Substitutions in a minibinder directed at a Streptomyces amidohydrolase family protein

A tryptophan on a short strand was the most distinctive residue of the site examined here, a surface of strands, loops and helices on an amidohydrolase family protein from Streptomyces. The binder was a 74-residue minibinder. All structures and binding outcomes were predicted by computation, and none was measured.

Target sequence, possibly a single domain of the protein: MTHDLVISRARVFDGHRALTGRYDVAVDGAEIAAVSAEPLRGRQQVDAAGGWVVPGLIDTHIHFYDVHAVTGPDSLRAFEENELPGRLGLFLEHGITTIKSVGDPTDAILDTRAGIAAGTLRGPRLLATGCGITGRDSHPAATVSATCAW

Starting binder sequence: GLASNILLLDKGEFKPSDPSALGKGVFSESRDNILKTFKNYEKKILESDISEEEKKDAKNSFKNLIESLKKFLS

Modelled complex:
């Protein structure tokens, strides 16, 4: 069986304790498919290089847009073009893989959610019922998000 | 089915971008809870039945992330 993504030779914290030894962690779609001491094969392989796989975080009360800088359609478009992708990436870099936006412009946040769900924007899964975007980067400190509806 | 959120922490080459670029309104009232959660992860790893070398590596893996979050939250 070949998985979508395998993180190889990771040290694993499962939310309760650190596991002894190193493991391959397989992700298929939005699900963790396996955590195995034996090698797993993925269409994408990421060497953990002694790094740790830990549970990602959910931030349930965030304000996404800079309301002081976003005051109309032109400034909204400029923010979305110039700032938004970097801001979405900062959530992932800080281990936040799911967010719930509060107080952001409704149409803009829905467009962002749709872009993340479609894979045209990289970022954490936006609330509430969808699956997040799984990273495919070979970035050395890659953040991998695998989420699902609940 | 249900999926887990997971995060891979590198052993120390990567430094997260400075979150001050996110502005005041990006992280919210949950910021203290985020820092507390990662500190709790670190604590539980240090309490686990693993070698002292592995515990040292875990501290390094969390160092830059936690320091970046502290700067943003303070």
């Amino acid at each position: 069986m070949t998985h979508d993504l395998v993180i190889s030779r990771a040290r694993v914290f499962d939310g309760h304790r650190a596991l002894t030894g190193r493991y391959d962690v397989a992700v298929d779609g939005a699900e963790i498919a396996a955590v195995s001491a034996e090698p797993l094969r993925g269409r994408q392989q990421v060497d953990a290089a002694g790094g740790w796989v830990v549970p990602g975080l959910i931030d349930t009360h965030i304000h996404f847009y800079d309301v002081h800088a976003v005051t109309g359609p032109d400034s909204l478009r400029a923010f979305e073009e110039n700032e938004l992708p970097g801001r979405l990436g900062l959530f992932l870099e800080h281990g936040i893989t799911t967010i719930k936006s509060v107080g952001d412009p409704t149409d803009a946040i829905l467009d962002t959610r749709a872009g993340i769900a479609a894979g045209t924007l990289r970022g954490p899964r936006l609330l509430a019922t969808g699956c997040g975007i799984t990273g495919r980067d070979s970035h050395p400190a890659a953040t991998v998000s695998a989420t699902c509806a609940w | 089915g249900l999926a887990s959120n997971i995060l891979l922490l590198d052993k120390g080459e990567f430094k997260p971008s400075d979150p001050s670029a996110l502005g005041k309104g990006v992280f919210s009232e949950s910021r203290d809870n985020i820092l507390k959660t990662f500190k709790n992860y670190e604590k539980k790893i240090l309490e686990s039945d693993i070698s002292e070398e592995e515990k040292k590596d875990a501290k390094n893996s969390f160092k830059n992330l936690i320091e970046s979050l502290k700067k943003f939250l303070s």

Each design was made from the best binder so far, called the incumbent, and compared with it. Substitutions always refer to the binder.

The first design carried A58R in helix 3. The alanine had no assignable contacts, because the starting binder could not be placed reliably on the target. The variant came out behind in the prediction and was dropped. Its placement was also uncertain, so no contact explained the result.

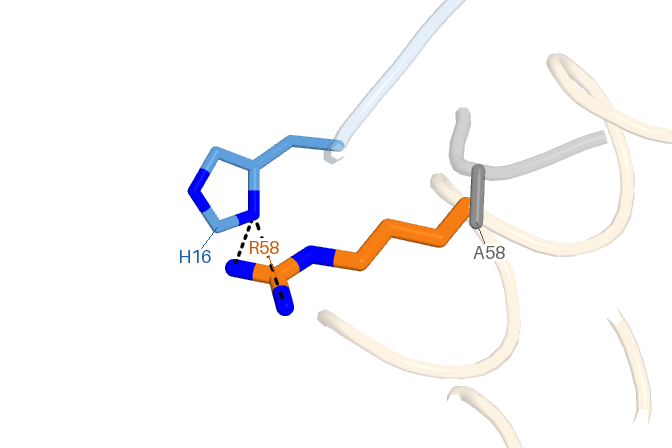
A58R in overlaid binders near target H16, with the old side chain gray, the new one orange and target residues blue. Here and below, any dashes link polar atoms that lie close in one sampled model; a bond that most other predictions lack is treated as absent in the text.

L8G removed the side chain of a strand 1 leucine whose partners were likewise unknown. Predicted affinity was essentially unchanged, and the starting binder remained the incumbent. With neither binder settled on the target, the comparison said little about this leucine's role.

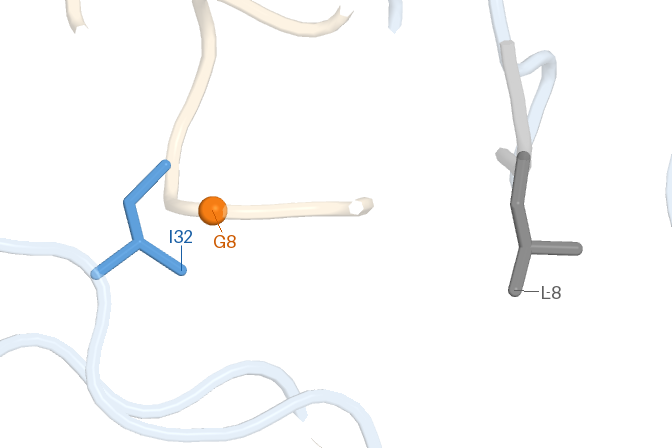
L8G in overlaid binders, with target I32.

S17A took the hydroxyl from a loop serine, again with no defined contacts. The design came out level in the prediction and was not kept. It still lacked a dependable binding mode.

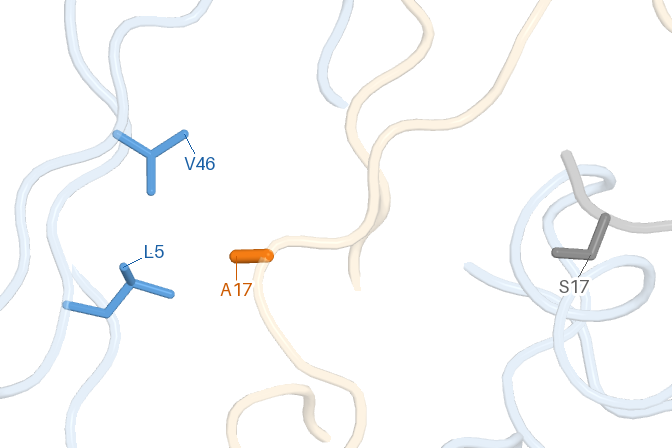
S17A in overlaid binders, with target L5 and V46.

In helix 2, F38L put leucine in place of a phenylalanine with no established partner. This design was far more likely to bind, by the model, and became the incumbent. The binder now took up a defined position, with its L38 resting against target L57. Both side chains are hydrophobic, so shape probably mattered: the smaller, more flexible leucine may have fitted where a rigid ring kept the helix from seating.

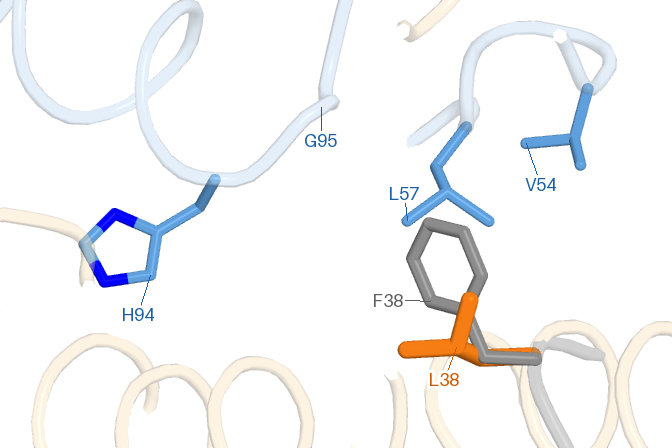
F38L among target V54, L57, H94 and G95.

F14A shortened a loop phenylalanine that only grazed target E93. Predicted affinity held steady, and the incumbent was retained. The alanine made no lasting contact, and a hydrogen bond from the backbone of binder G25 to target R87 disappeared. The ring apparently contributed little in this background.

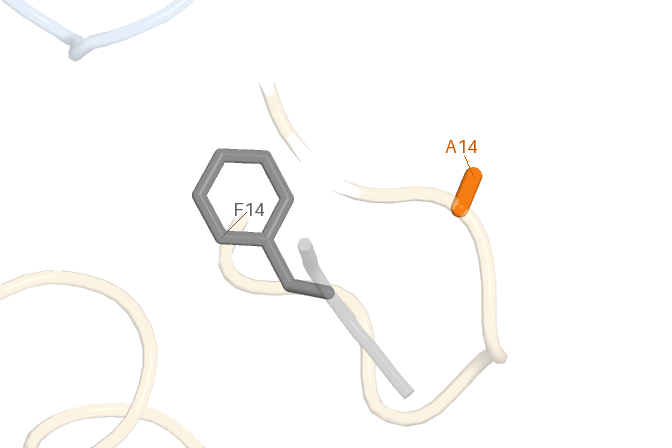
F14A in overlaid binders, with no target residue near enough to be drawn.

L7I altered a strand 1 leucine that formed a backbone hydrogen bond with target V54 and lay against target V54 and G95. The variant was an equivalent predicted binder and was not carried forward. Isoleucine preserved those contacts and also reached target G56, while packing elsewhere was both gained and lost. Exchanging one aliphatic shape for another seemed to leave the strand pairing undisturbed.

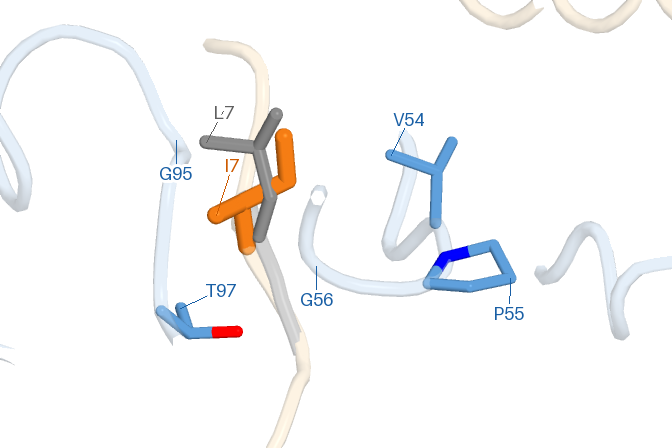
L7I beside target V54, P55, G56, G95 and T97.

K44T/F72Y changed a helix 2 lysine that leaned on target F13 and a helix 3 phenylalanine nestled among target L90, F91, H94 and I96. The pair was predicted to destabilize the complex and was discarded. Threonine still met target F13, but tyrosine only brushed target D59, F91 and H94, and binder K24 and G25 lost contacts with target R87. A hydroxyl may have been unwelcome in that largely hydrophobic patch, although the effects of the two substitutions could not be separated.

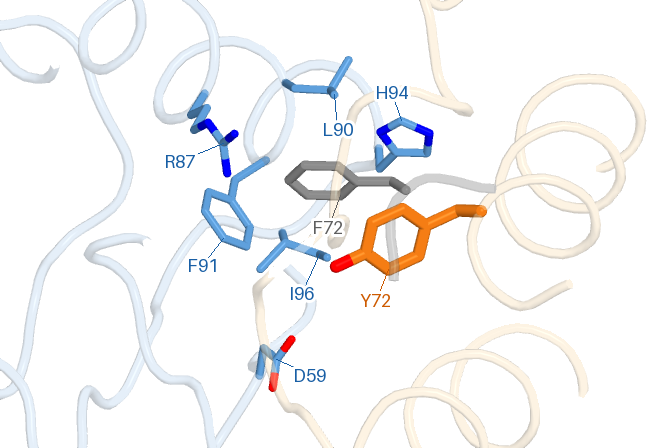
F72Y with target D59, R87, L90, F91, H94 and I96.

F14W enlarged the loop residue that lightly touched target E93. Predicted affinity decreased, so phenylalanine stayed. The tryptophan did pack against target E93, but the binder shifted, gaining contacts with target H16 and A18 while its P16 and S17 lost their hold on target E93. Accommodating the larger ring probably cost more than the new contacts returned.

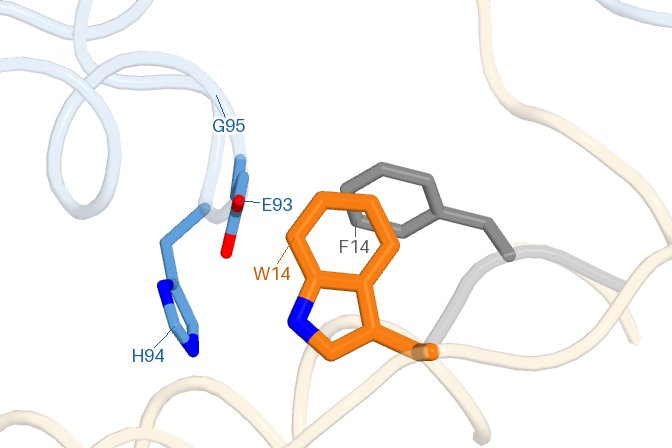
F14W in overlaid binders, near target E93, H94 and G95.

S30L replaced a helix 2 serine that was hydrogen bonded to the backbone of target T60 and H61 and to the T60 side chain. The variant came out far behind in the prediction and was rejected. It could no longer be placed with confidence. Leucine has no hydroxyl to offer these polar groups, and its bulk probably also prevented the close approach that serine allowed.

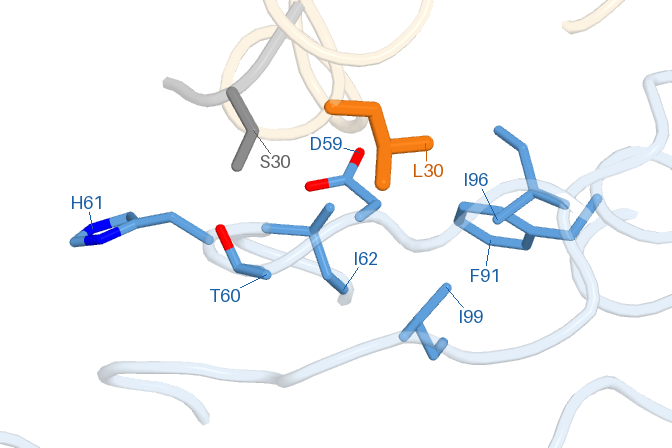
S30L in overlaid binders, with target residues including D59, T60, H61 and I62.

D10L exchanged a loop aspartate, in marginal contact with target A48 and G51, for leucine. The design was about as likely to bind, by the model, and the incumbent stood. Leucine skimmed the same residues, suggesting that there was little surface here for a hydrophobic side chain to bury.

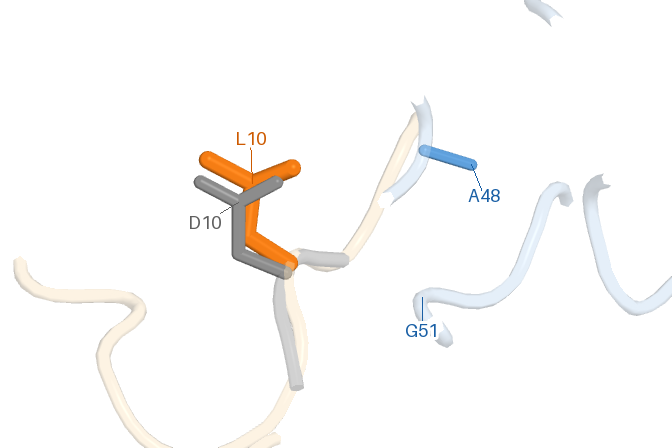
D10L near target A48 and G51.

L7S/F27Y combined changes to the strand 1 leucine lying on target V54 and G95 and to a loop phenylalanine that met target H63 through both packing and backbone pairing. Predicted affinity increased, and both substitutions passed into the new incumbent. Each position kept its backbone pairing. The serine added a hydrogen bond to the backbone of target G95, and the tyrosine extended its packing to target H139 and P140. Elsewhere, binder F14 settled against target E93, while binder P16 and P19 lost contacts. A small hydroxyl suits an exposed stretch of backbone, and tyrosine has a longer reach than phenylalanine, but neither substitution was tested alone.

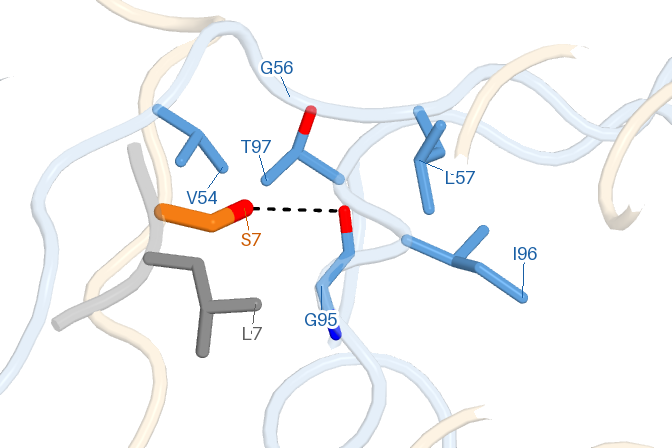
L7S with target V54, G56, L57, G95, I96 and T97.

F72G deleted the helix 3 ring that sat against target L90, F91 and H94. The result was a much poorer predicted binder, which was set aside. Glycine held no stable contact, and binder residues 27 to 29 lost hydrogen bonds to the backbone of target H61 and H63. The phenylalanine probably both filled the hydrophobic patch and braced that binder loop. Glycine may also have weakened the helix.

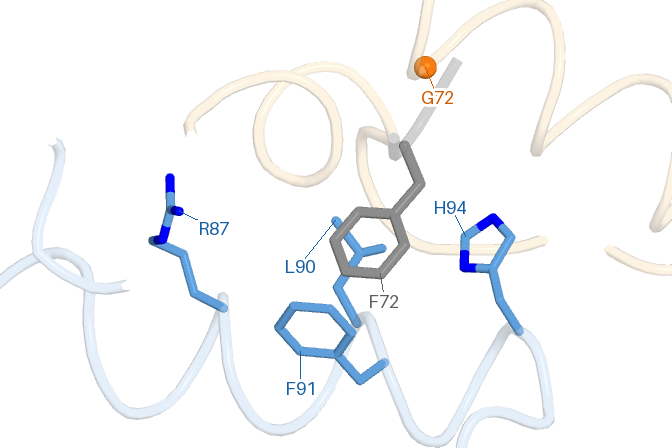
F72G facing target R87, L90, F91 and H94.

I45F introduced a ring at a helix 2 isoleucine that contacted target F13, A18 and the tryptophan, W52. By the model, this design was less likely to bind, and isoleucine was retained. Phenylalanine kept those partners and added target V54, but strand 1 packing rearranged, with binder S7 no longer resting on target G95, nor binder L8 on target I7. The ring may have crowded a space that was already adequately filled.

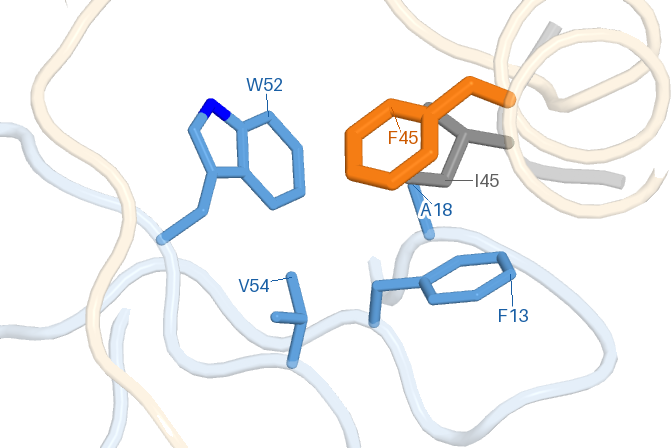
I45F among target F13, A18, W52 and V54.

E29F changed a loop glutamate that paired with the backbone of target H61 and lay against target H61 and H139. The substitution was predicted to destabilize the complex severely and was not adopted. No reliable arrangement of the two proteins remained. A bulky, nonpolar ring was plausibly a poor match for this polar region, lined by the target's histidines and R136.

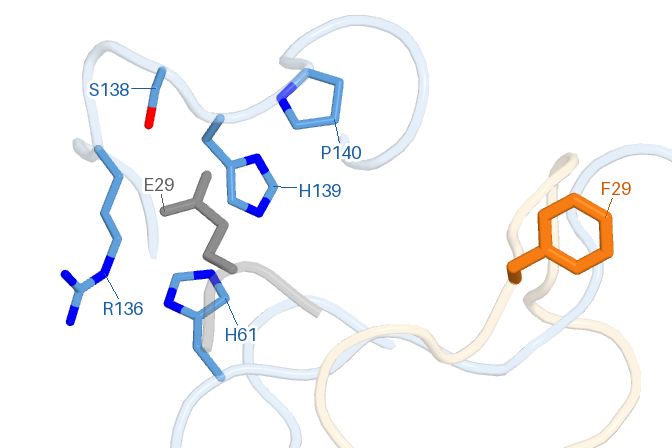
E29F in overlaid binders, with target H61, R136, S138, H139 and P140.

D10P placed proline at the loop aspartate, which by then made only glancing contact with target G51. The design came out ahead in the prediction and took over as the incumbent. Proline touched target G51 just as lightly, so its contacts did not explain the gain. Since leucine had made no difference in an earlier background, restraint of the loop following strand 1 seemed a likelier cause than removal of the charge.

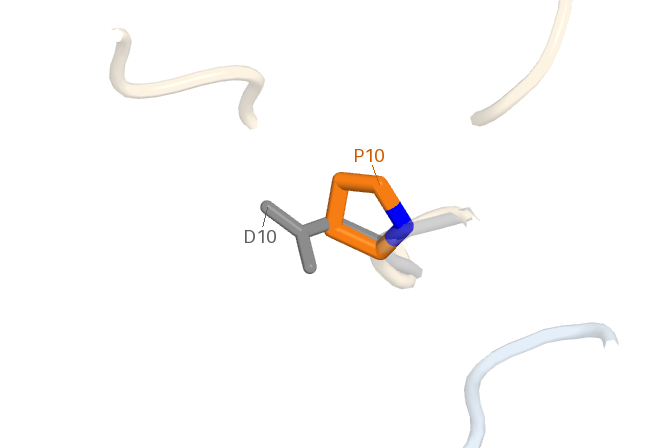
D10P, with no target residue within drawing distance.

E29D shortened the glutamate, which in this incumbent formed a salt bridge with target R136 and a hydrogen bond to target H139 in addition to its contacts with target H61. There was no appreciable change in predicted affinity, and glutamate stayed. Aspartate kept the backbone pairing and packing with target H61 but lost the other interactions. These therefore appeared dispensable, and the earlier effect of phenylalanine more likely reflected its bulk or hydrophobicity.

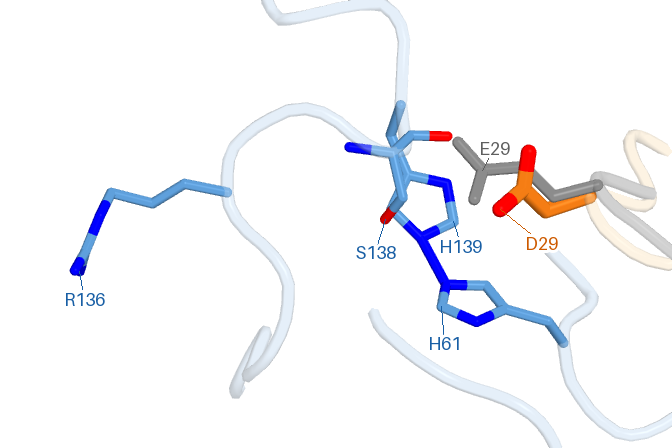
E29D beside target H61, R136, S138 and H139.

Y27I replaced the loop tyrosine that paired with the backbone of target H63 and packed against target H63, H139 and P140. The two designs were comparable predicted binders, leaving the incumbent in place. Isoleucine retained all but the P140 contact, while binder S30 rearranged its hydrogen bonds and binder K24 lost a salt bridge to target E83. An aromatic ring thus seemed unnecessary, provided that the backbone pairing and some packing persisted.

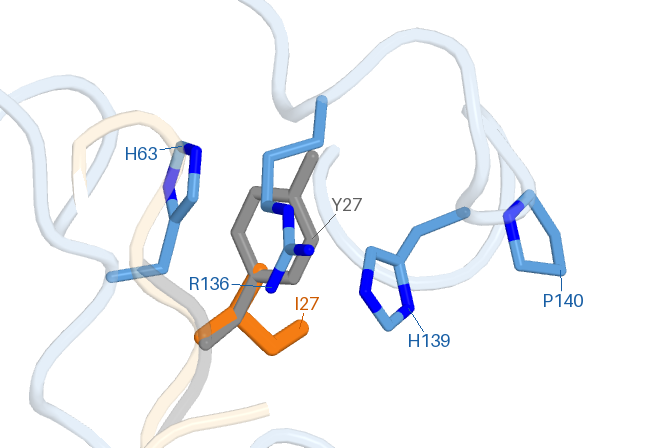
Y27I with target H63, R136, H139 and P140.

In helix 1, K24N substituted the lysine that formed the salt bridge with target E83. The change was predicted neither to stabilize nor to destabilize the complex noticeably, and it was not kept. The asparagine's backbone instead formed a hydrogen bond with target R87. Either this compensated or the salt bridge was worth little, as is common for ion pairs exposed to water.

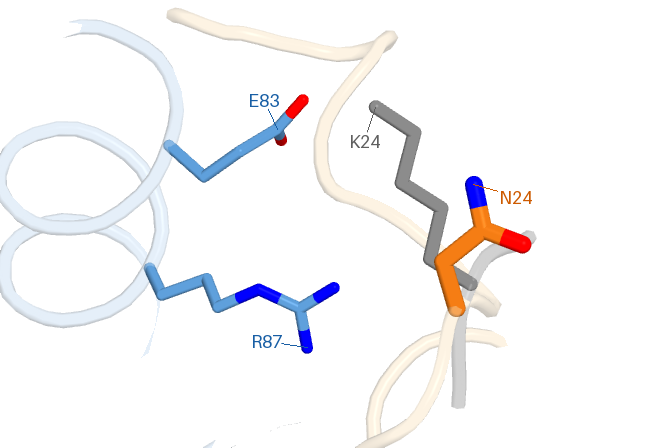
K24N near target E83 and R87.

F14N put a small polar residue in place of the loop phenylalanine, which now rested on target E93 and H94. The variant was a poorer predicted binder, and the incumbent was unchanged. Asparagine found no steady partner, and binder K24 lost its salt bridge, although binder P16 and L22 gained contacts. Alanine had been tolerated when the ring scarcely reached the target, so the ring may have become more useful once it packed there, or asparagine may have suited the loop less well.

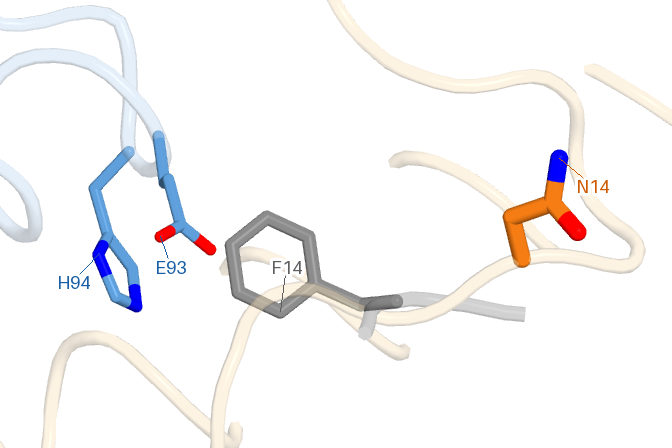
F14N beside target E93 and H94.

The best design overall carried L7S/D10P/F27Y/F38L. It was a far better predicted binder than the starting sequence and had a confidently modelled interface.

Final binder sequence: GLASNISLLPKGEFKPSDPSALGKGVYSESRDNILKTLKNYEKKILESDISEEEKKDAKNSFKNLIESLKKFLS

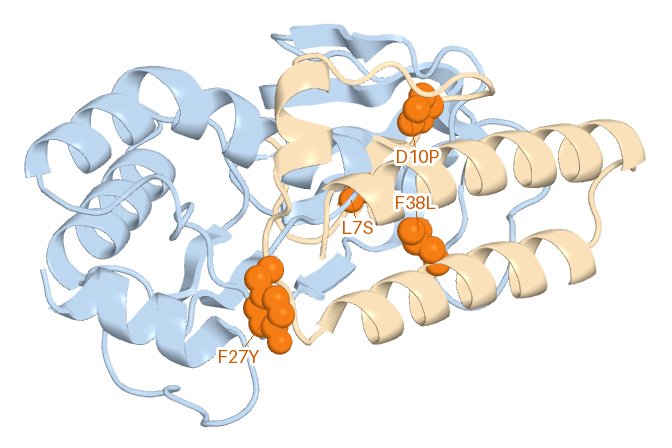
The final complex, with the target pale blue, the binder pale orange and the side chains that differ from the start as orange spheres.

The predictions favored a binder that paired with the target's backbone in two regions: binder N5, S7 and L9 along target G56, V54 and W52, and binder residues 27 and 29 along target H63 and H61. In the first region, serine at binder position 7 was favored in combination with tyrosine at 27, and proline was preferred at position 10. In the second, binder position 27 accepted tyrosine or isoleucine, position 29 accepted either acidic residue, and position 30 favored a small, hydrogen-bonding serine.

Around these pairings, the predictions favored hydrophobic side chains of matching size: leucine at binder position 38 against target L57, isoleucine at 45 against target F13, A18 and W52, and phenylalanine at 72 against target L90, F91 and H94. Phenylalanine at binder position 14 was preferred to tryptophan or asparagine, whereas the salt bridges from positions 24 and 29 could each be given up at little predicted cost. The binder residues most clearly to avoid, by the model, were phenylalanine at 29 or 38, leucine at 30 and glycine at 72, with a smaller penalty for phenylalanine at 45.